# Varying a minibinder against NusB

The target is the antitermination protein NusB, from the Terrabacteria group.

Target sequence: MQRFEAVLHRPEETGTWTYFTLPFSVEAVFGSKGQVKVKGTVNGVPYRSSAMPHGNGTHYIVVGKAIRDQAGVVPGDTVQVTMEPDTEERTVEVPGDLADALRQTEEAAARFDKLVYSHRKEFVDWIESAKRPETRASRIAKAVAMVLEGKRPKG

Starting binder, 87 residues: SKSLEEIARESPNEIMQALKELVRELKENPENLREIVERRFAELMEKIKELFKDIPSEESEKYLEAYEEMIEMVMMEILEEEEEENQ

Backbone model:
Amino acid sequence: MQRFEAVLHRPEETGTWTYFTLPFSVEAVFGSKGQVKVKGTVNGVPYRSSAMPHGNGTHYIVVGKAIRDQAGVVPGDTVQVTMEPDTEERTVEVPGDLADALRQTEEAAARFDKLVYSHRKEFVDWIESAKRPETRASRIAKAVAMVLEGKRPKG
Amino acid sequence: SKSLEEIARESPNEIMQALKELVRELKENPENLREIVERRFAELMEKIKELFKDIPSEESEKYLEAYEEMIEMVMMEILEEEEEENQ
């Protein structure tokens, strides 16, 4: 568990992408040169995120609006951070109608279960974004076909 | 060919450029915010995937997952701010 202070930055030109830089070597402390999944608190507010490498050999964390609002912080503020590696497995809740459609073909269900988290999330998010029942049903049918073909909704 | 480390170093520049372009387009077309945000962020994610295209998927997967999570978080932030302004 690391405990440190950091300053929240947000590029003026974008008005978004609020982040802080880690004041220690991730390789020296966590044993990784690359991306590390992390968890902890910002001013006591829990977060789960990724520490990403920068071109200058440091790492940074993007801090979302939900966390900033809950912590009562804005860009320019100094925040109190706790951080440790996050090894907890991530899951996607599959809606019942998609699950039912996948089960009609054993191969589709098996292939879907073998997808990595991000790919399962893409299908679920795409289906859940449909506002009309007809569109949702169409996307579920297409998702099953794409899973069988090894395709993804966005490409 | 570029290494994983070189590609990781380039990704923040691609993100910052895409965000600057997003802000410019939103200023010109504020009533189309959701379409512009969703399209521009999808394009950004595709650009990041292209940067990693020659890296074995086992090595690139965690980076791409992390970028997608961060990008989606920022996208929802922009969309929520618009929703707050309309209330």

None of these binders was made or tested; their structures and binding effects are all computed.

## 1. Variant E77->R

Each variant is compared with the template, the best design so far, initially the starting binder. Binder E77, in helix 3, packs against target K65 and forms a salt bridge with target R68. With E77->R, predicted affinity is lower.

Arginine still touches K65, but the salt bridge is gone. Placing a positive charge beside basic residues probably turns attraction into repulsion. The template stays.

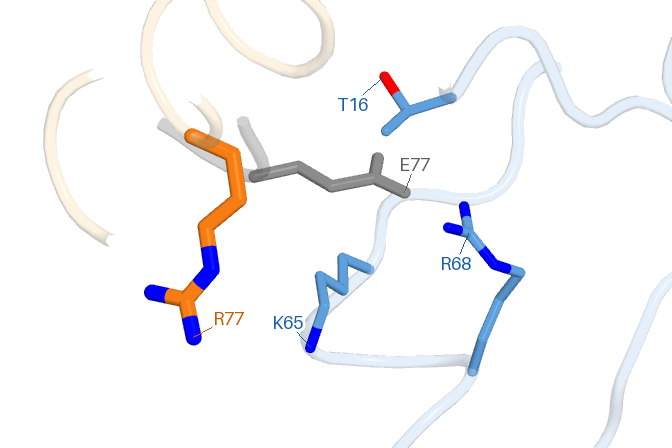
E77->R near target T16, K65 and R68, with the old side chain gray, the new one orange and target residues blue. Throughout, dashed lines are the polar contacts of just the one model drawn; a bond that most other predictions lack is treated as absent in the text.

## 2. Variant L19->Y

Binder L19, in helix 1, rests against target T14, T16 and W17. L19->Y is predicted to reduce affinity sharply.

Tyrosine lies along target E13, T14 and G15 instead, and both it and binder M16 lose contact with W17. The ring seems a poor fit for leucine's space, and the mutation is dropped.

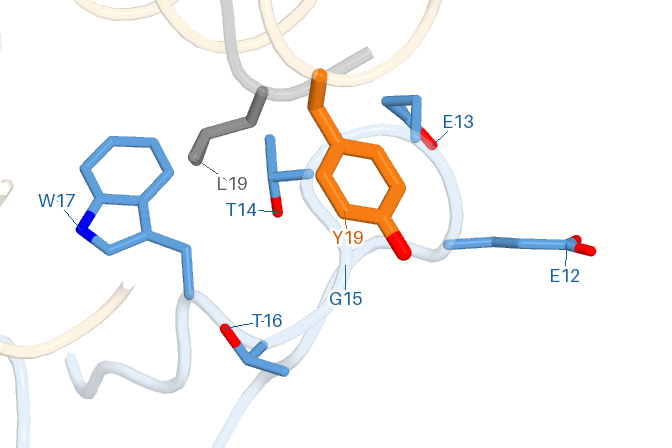
L19->Y beside the target stretch from E12 to W17.

## 3. Variant I71->E

Binder I71, in helix 3, leans on target W17. The binder bearing I71->E is expected to engage the target far less tightly than the template does.

Glutamate finds no lasting partner. A charge probably cannot replace the nonpolar cover that isoleucine gives the tryptophan ring, so I71 stays.

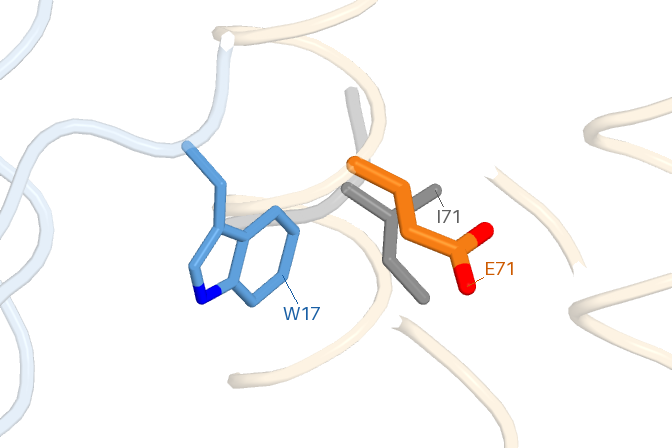
I71->E beside target W17.

## 4. Variant E72->I

Binder E72, in helix 3, has no steady contact with the target. With E72->I, the modelled binder binds more readily.

Isoleucine only grazes target K154. Elsewhere, binder M16 and K20 gain contact with target T14, and the backbone of binder V74 hydrogen-bonds to target T16, while binder L19 loses T16 and V23 loses T14. The benefit may be indirect, through how the helices settle. This variant becomes the template.

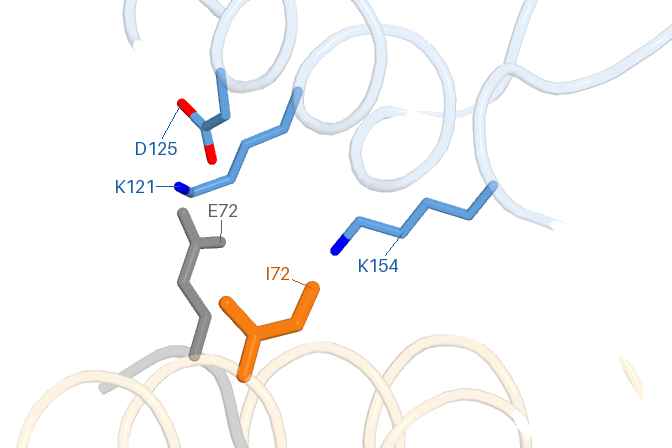
E72->I near target K121, D125 and K154.

## 5. Variant L19->Y

In the new template, binder L19 touches target T14 and W17. Here, the L19->Y change greatly decreases predicted affinity.

Tyrosine keeps both neighbours and hydrogen-bonds to the T14 backbone, but the binder shifts, separating its P12 from target Y60 and its M16 from target P11. A new hydrogen bond apparently cannot make up for a disturbed fit. Leucine is retained.

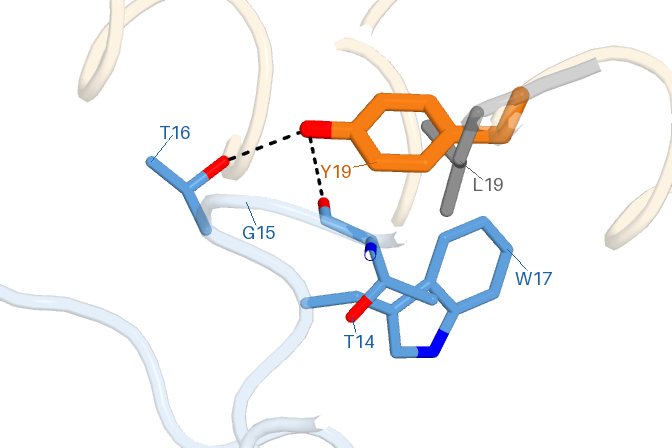
L19->Y with target T14, G15, T16 and W17, the old binder laid onto the new pose.

## 6. Variant E38->K

Binder E38, in helix 2, has no regular partner on the target. For E38->K, computed affinity is similar to the template's.

Lysine finds no partner either, which probably explains why reversing the charge matters so little. The template is unchanged.

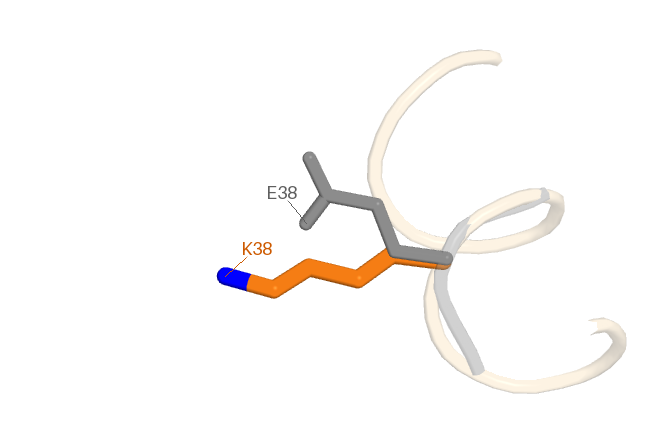
E38->K, the old binder laid onto the new pose, with no target residue close enough to draw.

## 7. Variant A8->S

Binder A8, in helix 1, sits against target P53. A8->S is predicted to enhance affinity.

Serine keeps that contact, and neighbouring binder R9 gains a hydrogen bond to the backbone of target G55, although binder Y63 loses one to target Q35. A small polar residue may suit this loop edge, but the contacts offer no firm explanation. A8->S joins E72->I in the template.

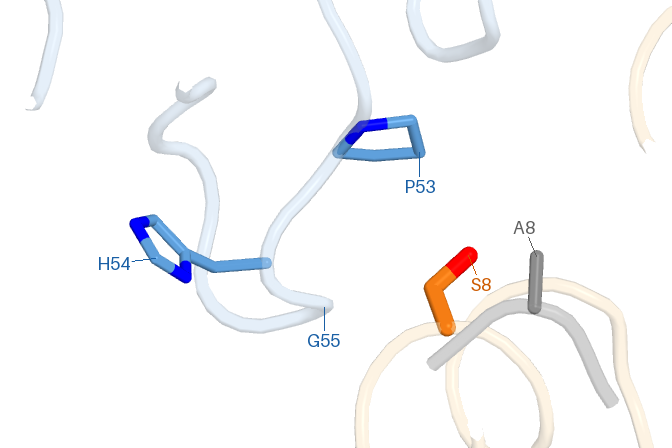
A8->S beside target P53, H54 and G55.

## 8. Variant V23->W, E65->Q

Binder V23, in helix 1, brushes target E13, T14 and G15, while binder E65, in helix 3, lightly touches target K37 and S118. The binder bearing both mutations is predicted to engage the target less tightly.

Tryptophan packs against G15 and hydrogen-bonds to the T14 backbone, while binder I78 loses its contact with G15. Glutamine holds nothing steadily. The large ring may displace I78, but the mutations' effects cannot be separated, and neither is kept.

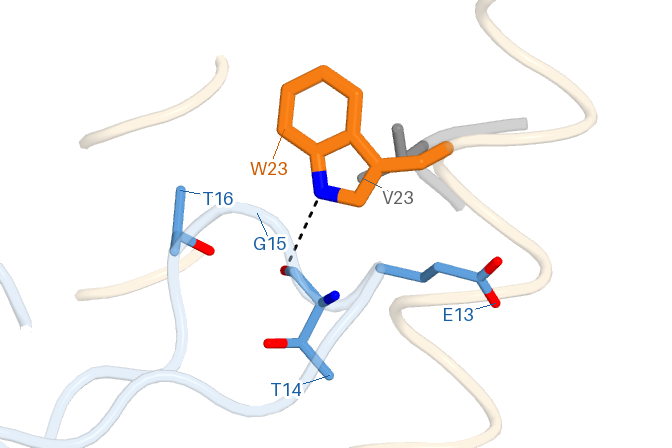
V23->W with target E13, T14, G15 and T16.

## 9. Variant K62->R, E83->P

Both positions are in helix 3, where binder K62 skims target Q35 and binder E83 makes no lasting contact. With K62->R and E83->P, the modelled binder binds less readily.

The new residues contact no more than the old ones, but binder M16 loses target W17 and binder E68 loses a salt bridge with target R152. Proline can disrupt a helix, though neither mutation is isolated here. Both are dropped.

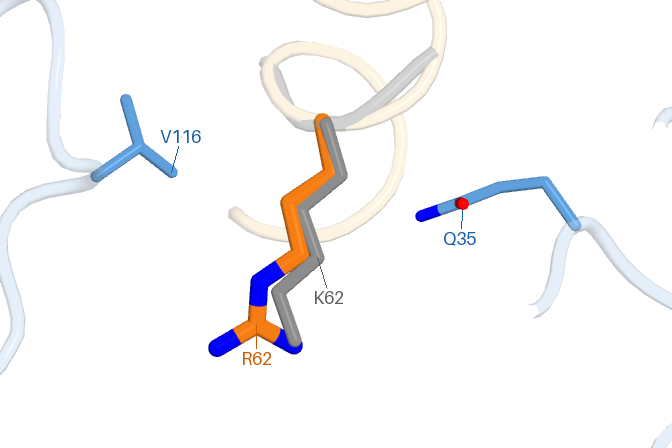
K62->R near target Q35 and V116, the old binder laid onto the new pose.

## 10. Variant E77->K, L79->E

Binder E77 touches target T16 and K65 and pairs with target R68. Nearby in helix 3, binder L79 barely reaches target G155. Together, E77->K and L79->E greatly decrease predicted affinity.

The binder can no longer be placed reliably on the target. Charge reversal at position 77 is a plausible cause, given variant 1, but replacing a nonpolar leucine with an acid may contribute. The template stands.

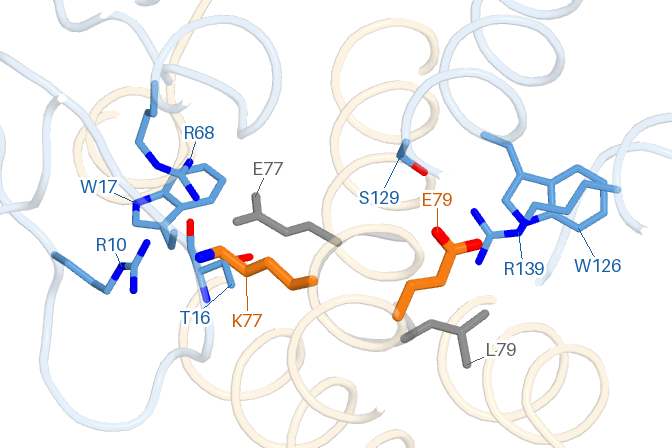
E77->K and L79->E with target R10, T16, W17, R68, W126, S129 and R139, the variant laid onto the earlier design's pose.

## 11. Variant M70->N

Binder M70, in helix 3, lies against target W17, M52 and V62. For M70->N, predicted affinity is about the same.

The shorter asparagine gives up M52 but still meets W17 and V62, which seems to be enough. With no clear gain, the template keeps methionine.

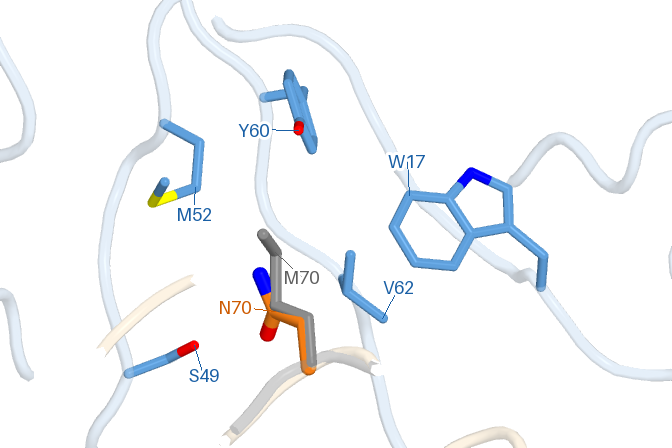
M70->N among target W17, S49, M52, Y60 and V62.

## 12. Variant L19->M, E65->L

Binder L19 packs against target T14 and W17, and binder E65 grazes target K37 and S118. L19->M with E65->L is predicted to reduce affinity substantially.

Methionine keeps both contacts and the new leucine reaches target Y117, but binder M16 comes away from W17. Position 19 may need leucine's branched shape as well as its nonpolar character, though E65->L could share the blame. Neither is carried forward.

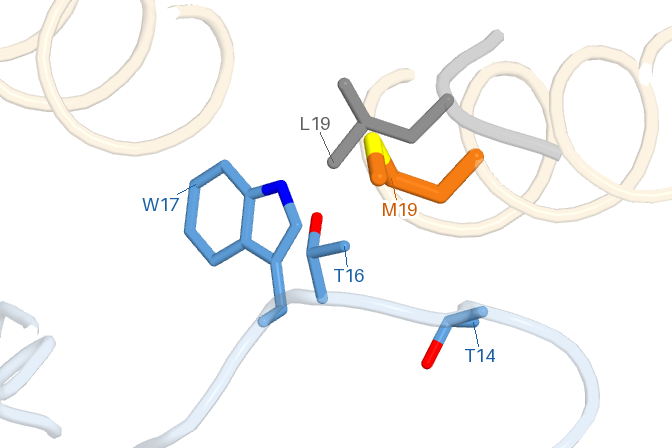
L19->M beside target T14, T16 and W17.

## 13. Variant K20->R, E77->W

Binder K20, in helix 1, lies along target E13 and T14, while binder E77 touches target T16 and K65 and bridges to target R68. The binder bearing K20->R and E77->W is expected to engage the target far less tightly.

No dependable bound arrangement emerges. Tryptophan cannot form the salt bridge, making it the likelier cause, but K20->R is not tried alone. Both are discarded.

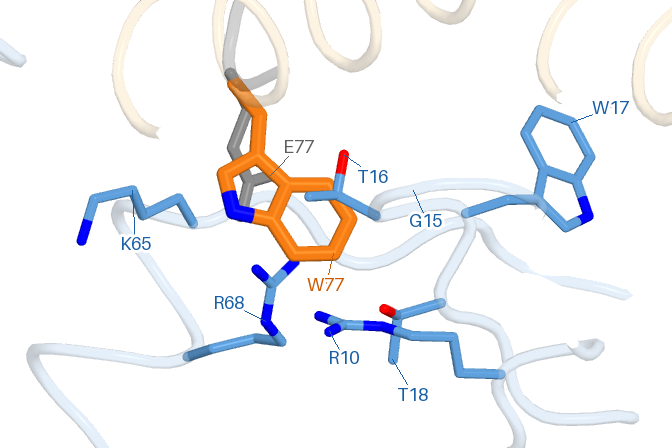
E77->W with target R10, G15, T16, W17, T18, K65 and R68, the variant laid onto the earlier design's pose.

## 14. Variant L19->K

Binder L19 still rests on target T14 and W17. With L19->K, the modelled binder binds much less readily.

Its position on the target becomes uncertain. Lysine is charged and, like tyrosine and methionine, differs from leucine in shape, which suggests a snug nonpolar site. L19 stays.

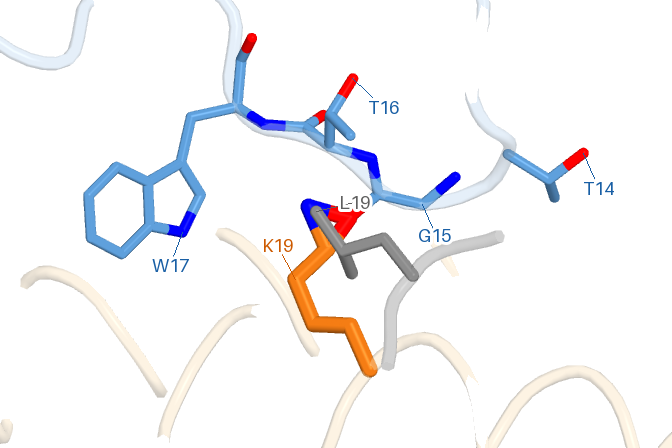
L19->K with target T14, G15, T16 and W17.

## 15. Variant P12->F, M70->N

Binder P12, in helix 1, touches target Y60, and binder M70 contacts target W17, M52 and V62. The combination of P12->F and M70->N increases predicted affinity.

Phenylalanine keeps Y60 and also reaches target Y19 and H54, while asparagine retains W17 and V62. Because M70->N alone makes little difference on this template, the gain probably comes from phenylalanine settling among aromatic side chains. Both mutations enter the template.

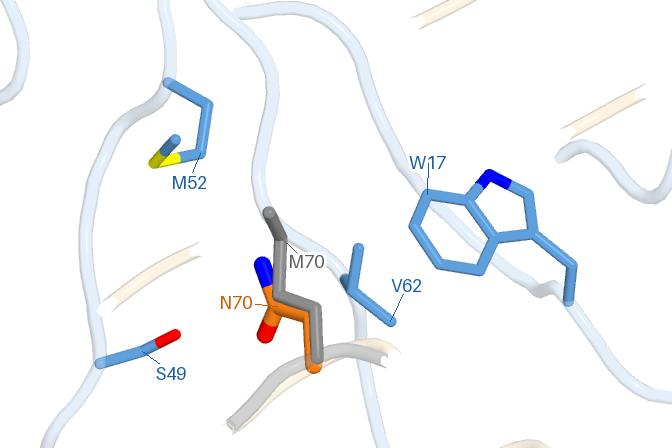
M70->N with target W17, S49, M52 and V62, the old binder laid onto the new pose.

## 16. Variant E65->R

Binder E65 now forms salt bridges with target K37 and R90, and packs against target S118 while hydrogen-bonding to its backbone. With E65->R, computed affinity is similar.

Arginine keeps none of these interactions, so the contacts do not explain the result. Exposed salt bridges may contribute little, since water competes for the charges. The template keeps glutamate.

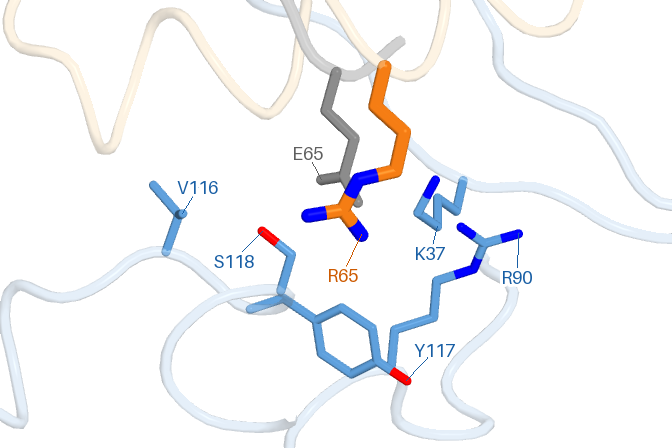
E65->R near target K37, R90, V116, Y117 and S118.

## 17. Variant E61->L

Binder E61, in helix 3, makes only glancing contact with target V116 and H119. E61->L is predicted to preserve affinity.

Leucine has no steady partner, and there was probably little to lose at this peripheral position. The mutation is not adopted.

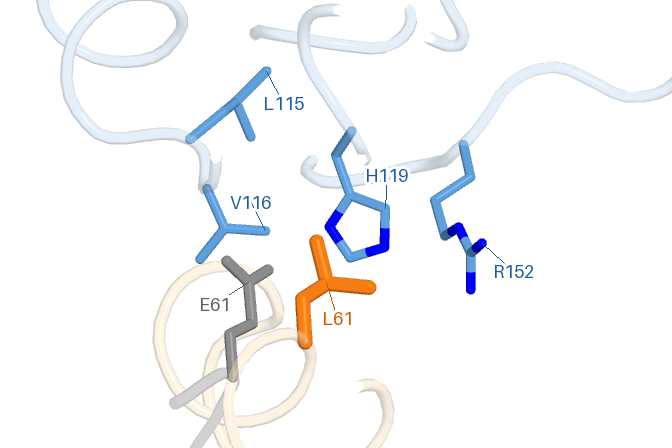
E61->L near target L115, V116, H119 and R152.

## What the predictions favor against NusB

The best design is variant 15, carrying A8->S, P12->F, M70->N and E72->I. It ranks far above the starting binder, and its interface is modelled with confidence.

Final sequence: SKSLEEISRESFNEIMQALKELVRELKENPENLREIVERRFAELMEKIKELFKDIPSEESEKYLEAYEENIIMVMMEILEEEEEENQ

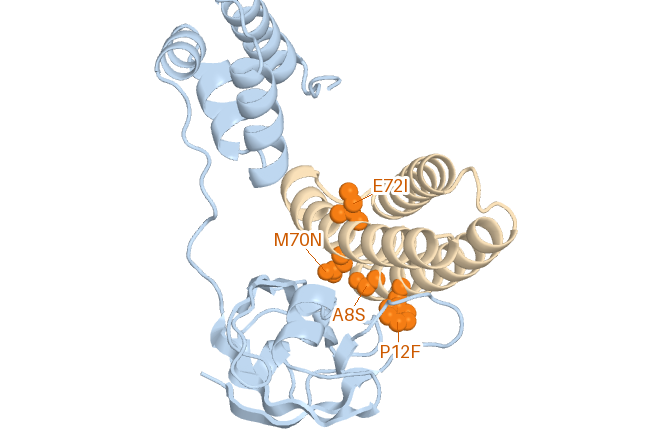
The final complex, with the target pale blue, the binder pale orange and side chains that differ from the start as orange spheres.

Binder helices 1 and 3 carry the interface. The predictions favor nonpolar side chains around target W17, especially leucine at binder position 19 and isoleucine at 71, although I71 is not a steady contact in the final model. Binder I15, M16 and V74 also cover W17, and binder Y63, A66, Y67 and M73 pack against the nearby target surface, but none of these is varied.

The predictions also favor phenylalanine at binder position 12, facing target Y19, H54 and Y60, and glutamate at 77, beside target K65 and R68. Serine at binder position 8 and isoleucine at 72 help for less clear reasons. Position 70 accepts methionine or asparagine, and 38, 61 and 65 each tolerate the single mutation tried there.

Avoid bulk or charge at binder position 19, an acid at 71 and a positive charge at 77. New contacts are no guarantee of better predicted binding, particularly when they disturb the packing around target W17.